Target, a bacterial DapH/DapD/GlmU-related protein or one domain of it: MFETMNHLPSEDGRIVDKGSPIVVEDDVWIGAGAILLPGVRIGRGAIVAAGAVVTKDVPAFARVGGVPATPLN

Starting antibody Fv: VH: EVQLQQSGPELEKPGASVKISCMASGYTSTDVDMNWVKQSNGKSLEWIGNIRPYNDVARYNQKFKDKATLTVDKSSSTAYMQLKSLTSEDSAVYYCARGGDDGGDWYALEYWGQGTSVTVSS VL: DIVMTQSPATLSVTPGDRVSLSCRASQSNIIYLHWYQQKSHESPRLLIKYNEPVGIPSRFSGSGSGSDFTLSINSVEPEDVGVYYCQNHLGWEITFGSGTKLEIK

Predicted complex (target, then binder):
């Protein structure tokens, strides 16, 4: 489950998005029911365990889990 | 190659404010956070905070949240740090630093500015 | 909050010595640990990223996991004089170690 800010239209027909997008890099695994808060980045090859609540960036190849998500061994 | 050029040395009186700039040049990415680091007495390193250029979101070490303000001007590739209500404890060398732009090594600080000395006279 | 403690604070060695610099975290399960070298009057330089060298002489290597990390120099050279820092991050929050000064005696 991903959360981002609402999309805002612009007056000249361009879409102006000042929100905090979630960025998911290549080869990421995101477990069922995980929640990613606005503005987090998930690095390449990272694994987000099922049910995790990710509140901070996840570096490349990290495994994180829990609420709030923290590194797993 | 990426280079970070900081503004020159500052000599200030207690109670004043100072604004330090850090201009990125070379091949740069707007997605990589700019970090600021304080070095006291030529040795101890303390992370002040960082700013994400995409959305201007700044994050601070709790110790510095009432001291520092981080901003960025994406059009000039320049980050700024303002220090307010200066005291002698703010005398230090201040660095800007950032990681590479590959996907996930953002906080291994590969690029550093040359440092800006701030001296607060009594 | 994580505290990164480096030991020894100062290490005096002879060229050619094999040395180890310790970095210990106040929490276990630290994964993202980096090492920096700072020579006199210079900015810090990233040496090792997540235990992997970053375009540096092969005599430098990083090891460790959990809460205990080591920077090794297998044959110290005079140009290695400087202060070495370990660094951890949790998300976007960065913590530096206390530093180890390497000197040639």
């Amino acid at each position: 489950m991903f959360e981002t800010m609402n999309h805002l239209p612009s007056e000249d027909g361009r879409i102006v998005d000042k929100g905090s997008p979630i960025v998911v890099e290549d080869d990421v695994w995101i477990g069922a029911g995980a929640i990613l808060l606005p503005g987090v980045r998930i690095g390449r090859g990272a694994i987000v365990a099922a049910g995790a609540v990710v509140t901070k960036d996840v570096p490349a190849f990290a495994r994180v889990g829990g609420v709030p998500a923290t590194p797993l061994n | 190659e990426v280079q970070l050029q900081q503004s020159g040395p500052e000599l200030e009186k207690p109670g004043a404010s100072v604004k330090i700039s850090c201009m990125a040049s070379g091949y740069t990415s707007t997605d990589v956070d700019m970090n600021w680091v304080k070095q006291s007495n030529g040795k101890s390193l303390e992370w002040i905070g960082n700013i994400r250029p995409y959305n201007d979101v700044a994050r601070y070490n709790q110790k510095f949240k009432d001291k520092a303000t981080l901003t960025v001007d994406k059009s000039s590739s320049t980050a700024y740090m303002q220090l307010k209500s200066l005291t002698s404890e703010d005398s230090a060398v201040y660095y800007c630093a950032r990681g590479g732009d590959d996907g996930g090594d953002w906080y291994a600080l590969e690029y550093w500015g040359q440092g800006t000395s701030v001296t607060v006279s009594s | 909050d994580i505290v990164m403690t480096q030991s020894p604070a100062t290490l005096s060695v002879t060229p050619g010595d094999r040395v180890s610099l310790s970095c210990r975290a106040s929490q276990s399960n630290i994964i993202y640990l980096h090492w920096y070298q700072q020579k006199s009057h210079e900015s810090p330089r990233l040496l090792i990223k997540y235990n992997e060298p970053v375009g540096i002489p092969s005599r430098f290597s990083g090891s460790g996991s959990g809460s205990d990390f080591t920077l090794s120099i297998n044959s110290v050279e005079p140009e290695d004089v400087g202060v070495y820092y370990c660094q951890n991050h949790l998300g976007w929050e960065i913590t530096f170690g206390s530093g180890t000064k390497l000197e040639i005696k």

The site lies in the target's loops and takes in G19, P21, V23, E25, R41 to R44, K56 to V64 and A69 to N73. Binder residues always carry VH or VL, and residues without a chain label are the target's. Numbering runs sequentially along each chain. Every structure and binding effect described here comes from computation, with nothing measured.

Each mutant is compared with the parent, the best design up to that point. The starting Fv is the first parent, and it cannot be placed reliably on the target.

VH R59H/VL G91A makes no appreciable predicted difference. It removes a fixed positive charge from CDR-H2 and adds a methyl group in CDR-L3. The binding mode is uncertain before and after, so neither residue can be assigned a partner.

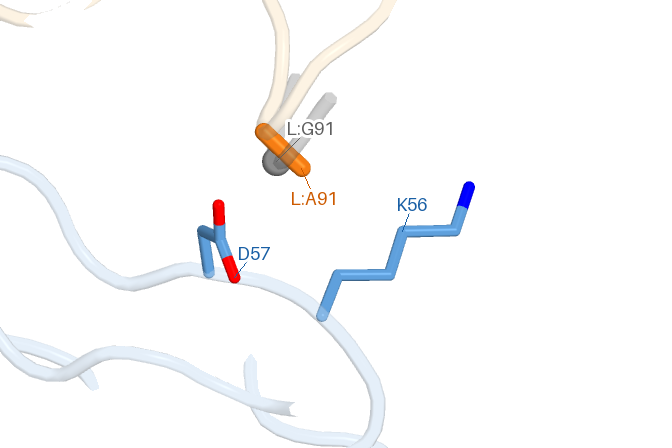
VL G91A near target K56 and D57, with old side chains in gray, new ones in orange and target residues in blue. Here and below, any dashes link polar atoms that lie close in one sampled model; the text counts only contacts that most of the models share.

VH R59F/VH D102P gives a predicted loss. An aromatic ring replaces the CDR-H2 arginine, while proline removes an acid from CDR-H3 and restricts its backbone. With the Fv still unplaced, there are no contacts to explain the result.

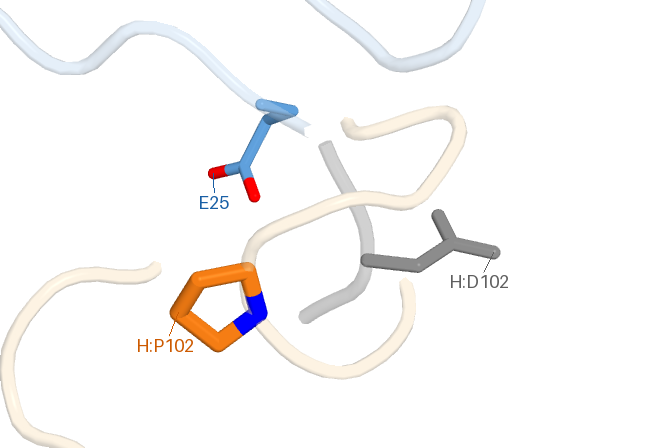
VH D102P near target E25, with the old binder laid onto the new pose.

With VL N29L/VL G91Y, predicted binding stays about level. The substitutions make CDR-L1 more hydrophobic and add a large ring to CDR-L3, but no definite interface emerges.

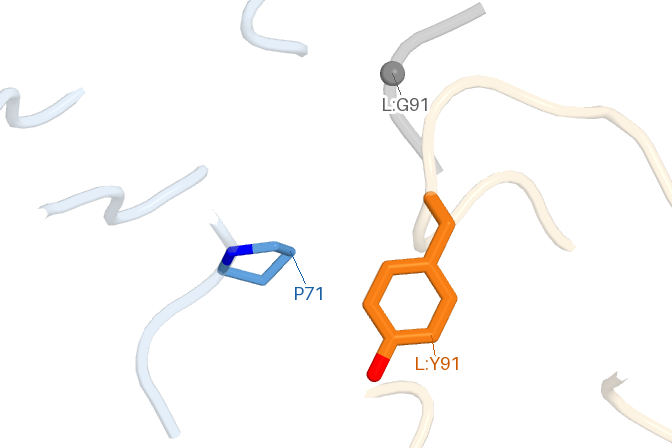
VL G91Y near target P71, with the old binder laid onto the new pose.

VH D31W/VL Y32L is predicted to be roughly neutral. CDR-H1 trades an acid for an indole, and CDR-L1 trades an aromatic side chain for an aliphatic one. How the Fv sits remains unresolved.

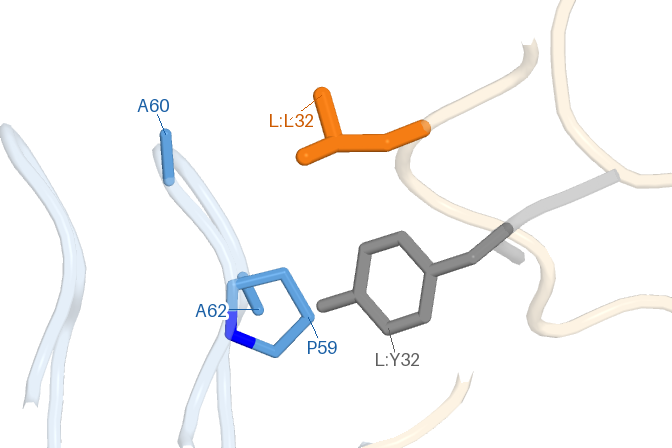
VL Y32L with target P59, A60 and A62.

VH D102G/VH Y107R brings a predicted loss. Both substitutions make CDR-H3 more positive, which might suit a site containing R41, R44 and K56 poorly. There is no dependable model of the complex to test that idea against.

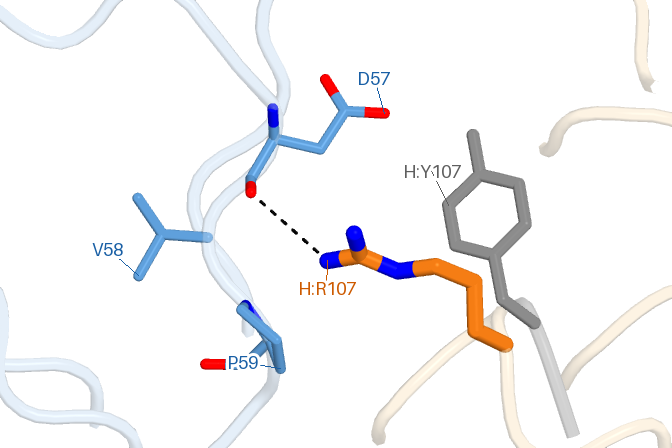
VH Y107R with target D57, V58 and P59.

For VH R52S/VL Y32N, the result is a predicted loss. Large side chains in CDR-H2 and CDR-L1 become small polar ones. They offer less surface to bury, but the placement is too uncertain to identify any lost contact.

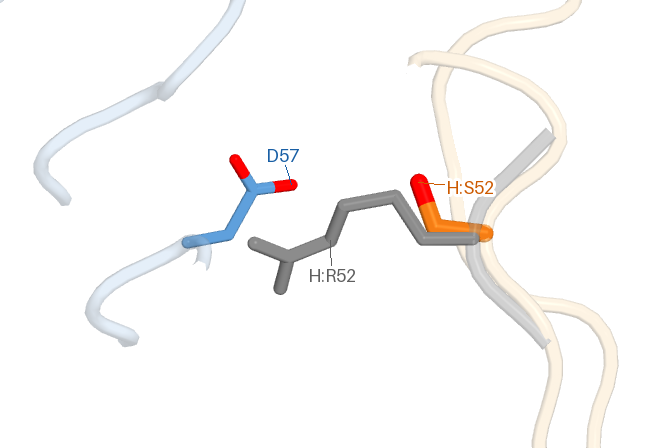
VH R52S near target D57, with the old binder laid onto the new pose.

VL L90W/VL W92N produces a predicted gain and becomes the parent. The pair in effect moves a tryptophan two places along CDR-L3, and the Fv now settles into a defined position. VL W90 lies against P59, V64, T70 and P71, while VL N92 hydrogen-bonds to D57. A broad indole plausibly covers this largely nonpolar patch better than leucine, and a small amide suits the polar surface beside it. The two arrive together, so their contributions cannot be separated.

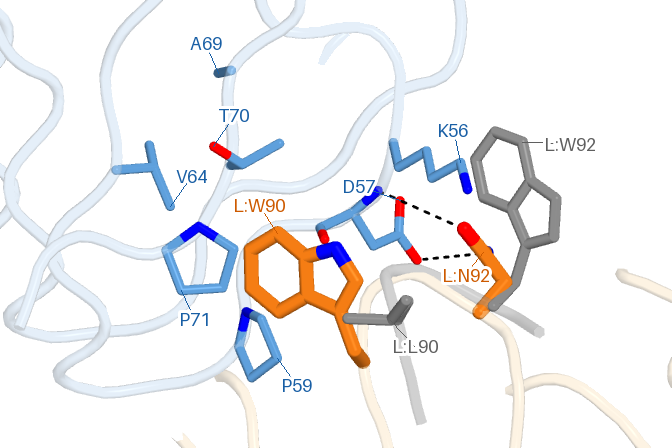
VL L90W/VL W92N with target K56, D57, P59, V64, T70 and P71.

VL S28G/VL N92K results in a predicted loss. In the parent, VL S28 in CDR-L1 has no lasting contact and VL N92 bonds to D57. The mutant has no reliable placement. Lysine could in principle pair with D57, but it is longer than asparagine and may be repelled by neighboring K56. Glycine may also loosen CDR-L1.

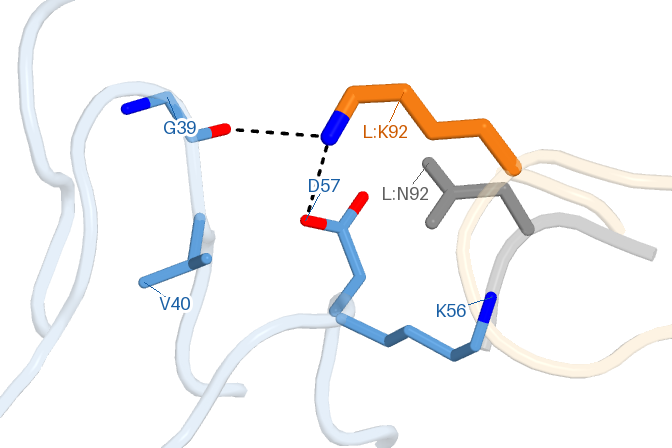
VL N92K with target G39, V40, K56 and D57.

VH G103W/VL I31N leads to a large predicted loss. VH G103 in CDR-H3 uses its backbone to hydrogen-bond with R44, including a main-chain-to-main-chain bond, while VL I31 in CDR-L1 only grazes P71. The mutant loses the defined binding mode. An indole may not fit where the loop runs so close to the target, although the VL substitution could contribute.

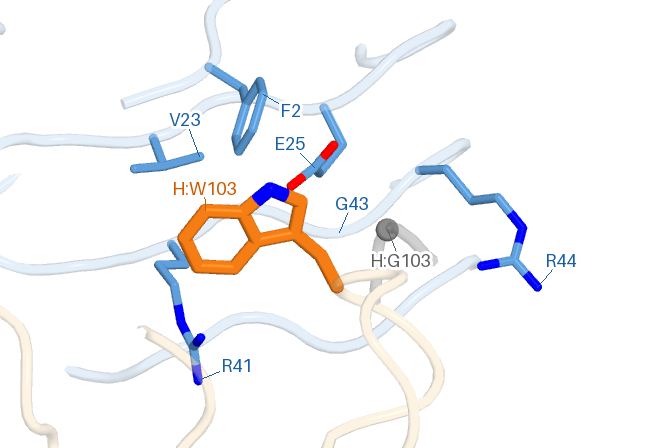
VH G103W laid onto the parent's pose, near target E25, R41, G43 and R44.

VH G103S/VL Y32F leaves predicted binding essentially unchanged. VH S103 rests against E25 in place of glycine's bonds to R44, and VH D102 also loses a backbone hydrogen bond to R44. In CDR-L1, VL F32 keeps the tyrosine's contacts with P59 and A62. VH position 103 thus seems to accept a small side chain, and the hydroxyl of VL Y32 appears dispensable in this parent. Neither substitution is kept.

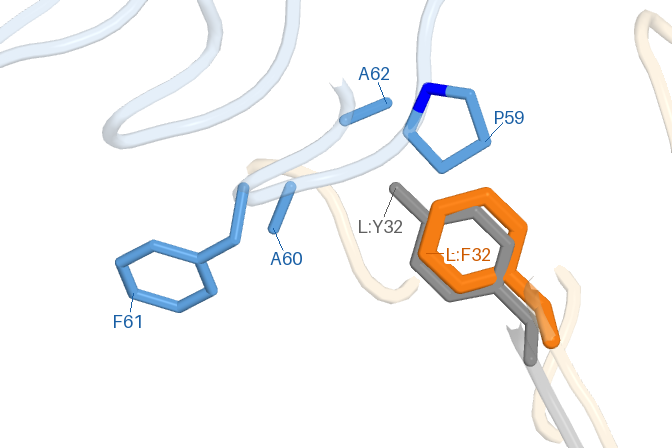
VL Y32F with target P59, A60, F61 and A62.

VH R52W/VL I31Q delivers a large predicted gain, and both substitutions are carried forward. VH R52 had a salt bridge with D57 and a hydrogen bond to the G39 backbone, but it also pressed against the like-charged R41. VH W52 gives up those bonds and lies against P21 and R41, a sensible place for an indole, which can stack with both proline and arginine. VL Q31 replaces a glancing contact at P71 with hydrogen bonds to the backbone of R63 and L72, and also leans on R63. Isoleucine has no polar group to make such bonds.

The surroundings adjust as well. VH R59 takes over the salt bridge with D57, though it too comes near R41, and VH W106 reaches I42. VH D31 and VH D102 lose backbone hydrogen bonds to R41 and R44, respectively, and VL Y32 leaves P59. Either substitution could account for much of the gain.

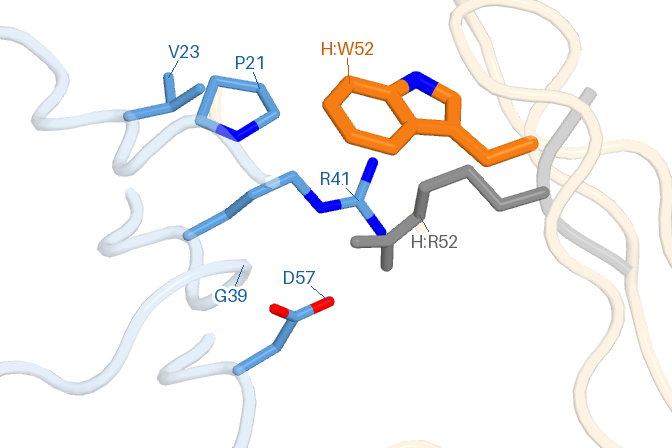
VH R52W with target P21, V23, G39, R41 and D57.

A large predicted loss follows from VH Y107M/VL G91L. VH Y107 hydrogen-bonds to D57, whereas methionine has no hydroxyl and finds no stable partner. VL L91 presses against K56, which glycine only brushed. VL N29 loses its bond to the P71 backbone. New contacts from VH W52 to V23 and from the VH D102 backbone to R44 evidently do not compensate, nor does the separation of VL K49 from the like-charged R44. The missing bonds are a likely cost, and leucine may shift the VL loops.

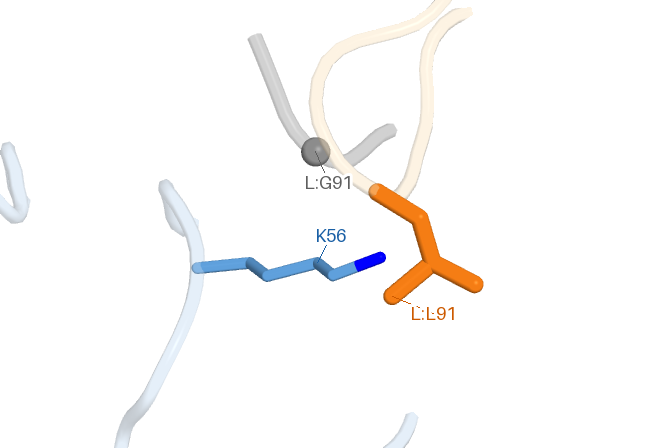
VL G91L beside target K56.

VH Y54D/VH G103W causes a large predicted loss. The parent has the ring of VH Y54, in CDR-H2, against P21 and the VH G103 backbone bonded to R44. The mutant can no longer be placed with confidence. Aspartate is a poor replacement for a ring on proline, and tryptophan at VH 103 again accompanies a collapse that serine did not. Crowding is plausible, though VH G103W is never tested alone.

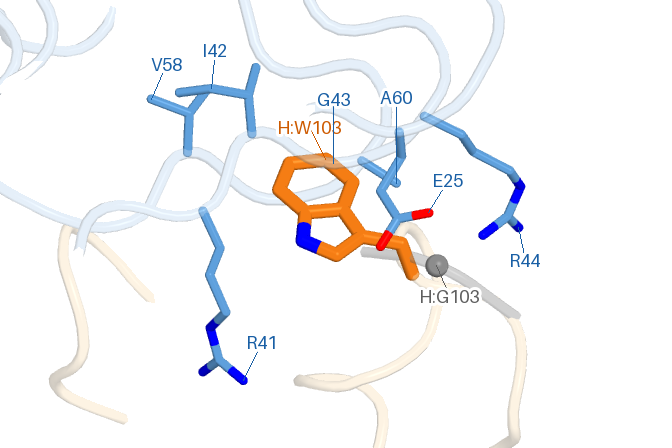
VH G103W laid onto the parent's pose, near target E25, R41 to R44, V58 and A60.

For VH G104A/VL G91L, the predicted loss is large. VH G104 makes a main-chain hydrogen bond with A60 and VL G91 sits at the edge of K56, but the mutant's position is unresolved. The earlier mutant carrying VL L91 stayed in place, which suggests that even a methyl group at VH 104 disturbs CDR-H3. VL G91L appears in both losses, however, and may share the responsibility.

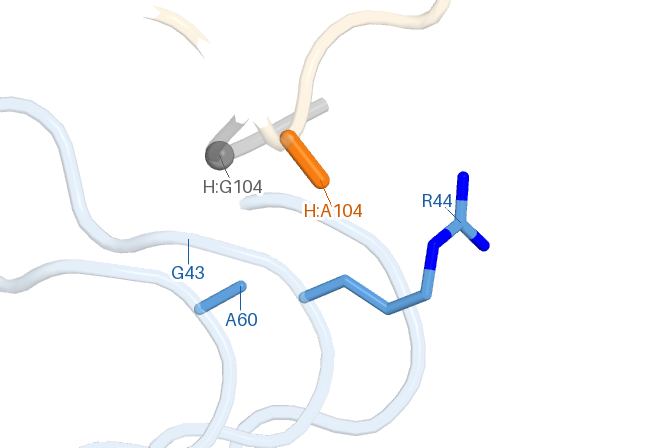
VH G104A with target G43, R44 and A60.

VL W90L/VL N92W incurs a large predicted loss. It restores the starting CDR-L3, removing the indole from P59, V64, T70 and P71 and the amide that, in this parent, bonds to the D57 backbone. The binding mode becomes uncertain again. Even with VH W52 and VL Q31 present, the modelled interface appears to depend on this CDR-L3 pair.

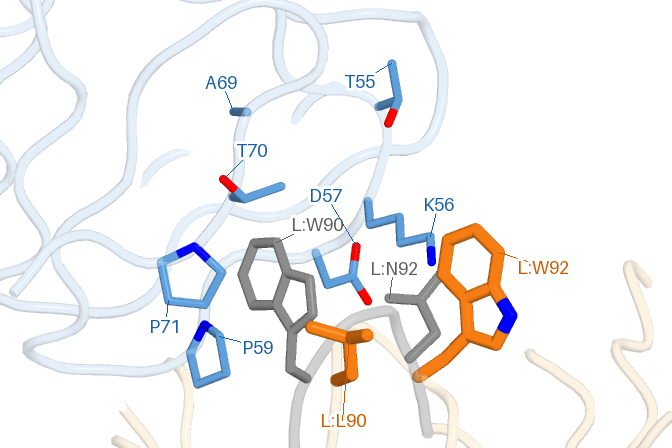
VL W90L/VL N92W with target K56, D57, P59, T70 and P71.

VH R59Y/VH Y107L shows a large predicted loss. Both old side chains engage D57, by a salt bridge and a hydrogen bond respectively, and neither replacement holds a contact. VL N92 also loses its bond to the D57 backbone, and VH W106 leaves I42. Charge repulsion eases at R41 and between VL K49 and R44, but stripping D57 of its partners seems to cost much more.

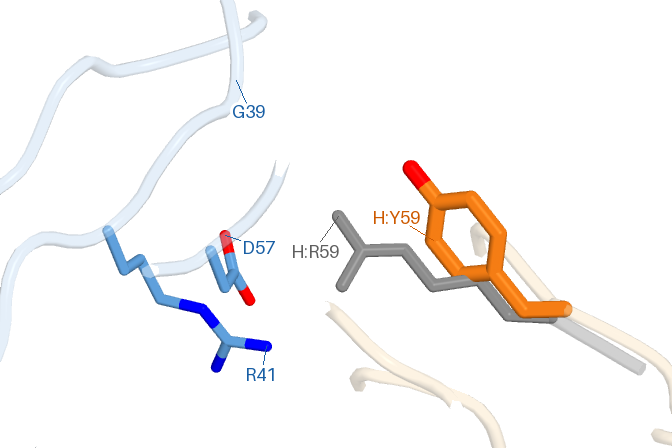
VH R59Y with target G39, R41 and D57.

VH A58L/VH A108I yields a predicted gain and becomes the parent. These positions, in CDR-H2 and CDR-H3, make no persistent contact with the target before or after. Elsewhere, VH W52 extends to V23, VH Y107 nestles against D57 and VL N92 meets K56. The larger side chains may brace the loops from within the Fv, but direct contacts do not explain the gain.

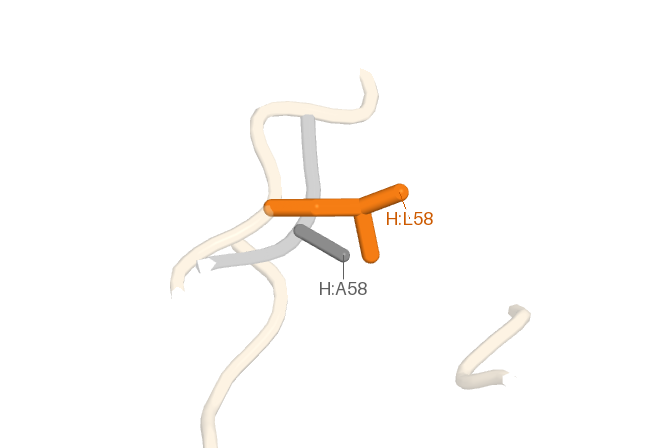
VH A58L, with no target residue close enough to be drawn.

VH D56G/VH G104K comes with a large predicted loss. VH position 56, in CDR-H2, stays clear of the target with either residue. VH K104 gives up glycine's main-chain bond with A60 to lie against E25 and form a salt bridge with D26, and VH W106 also meets E25. Meanwhile VH W52 leaves V23, VH R59 loses its salt bridge with D57, and VH D102 no longer rests against R44. The new charge pair seems to come at the price of a shifted interface, although VH D56G may also alter its loop.

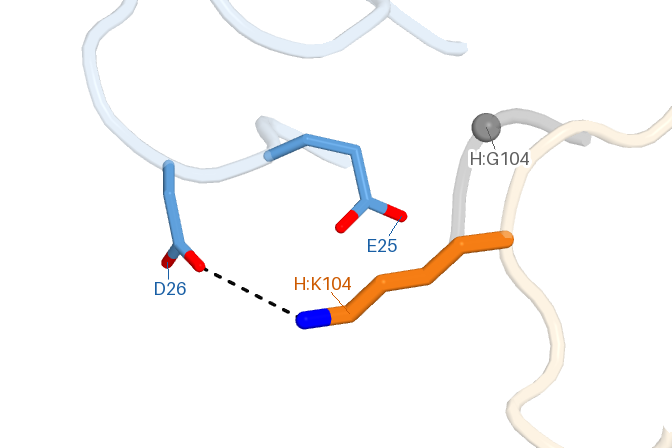
VH G104K with target E25 and D26, with the old binder laid onto the new pose.

The best design overall combines VH R52W/A58L/A108I with VL I31Q/L90W/W92N. It shows a large predicted gain over the starting Fv, and its interface is modelled with confidence.

Its sequence: VH: EVQLQQSGPELEKPGASVKISCMASGYTSTDVDMNWVKQSNGKSLEWIGNIWPYNDVLRYNQKFKDKATLTVDKSSSTAYMQLKSLTSEDSAVYYCARGGDDGGDWYILEYWGQGTSVTVSS VL: DIVMTQSPATLSVTPGDRVSLSCRASQSNIQYLHWYQQKSHESPRLLIKYNEPVGIPSRFSGSGSGSDFTLSINSVEPEDVGVYYCQNHWGNEITFGSGTKLEIK

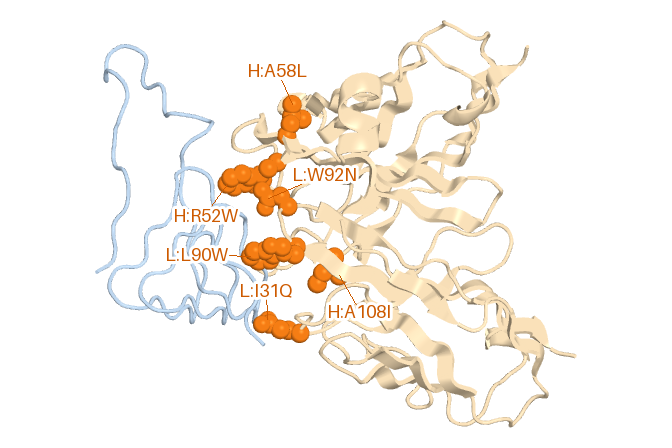
The whole complex, with the target in pale blue, the binder in pale orange and side chains that differ from the start as orange spheres.

For this target, the predictions favor large aromatic side chains on the nonpolar patches. VL W90 covers V58, P59, V64, T70 and P71, with VL H89 also at P59. VH W52 spans P21, V23 and R41, supported by VH Y54 at P21. VH W106 lies along R41 to G43 and D57, while VL Y32 and VL Y50 meet F61.

Polar positions are best matched to specific partners. D57 is held by VH R59, VH Y107 and VL N92, which supply a positive charge, a hydroxyl and a small amide. The amides of VL N29 and VL Q31 bond to exposed backbone at P71, R63 and L72. The target's arginines pair with acids, R41 with VH D33 and R44 with VH D102 and VH D105. CDR-H3 approaches R44 and A60 through its backbone, which favors glycine at VH 104 and glycine or serine at VH 103. Larger aliphatic residues at VH 58 and VH 108 appear to help indirectly.

Because the substitutions come in pairs, individual preferences remain inferences. The predictions weigh against restoring the starting CDR-L3, putting tryptophan at VH 103, adding any side chain at VH 104, placing leucine at VL 91 and removing the partners of D57. They also suggest that a new salt bridge is a poor trade when it displaces the contacts around it.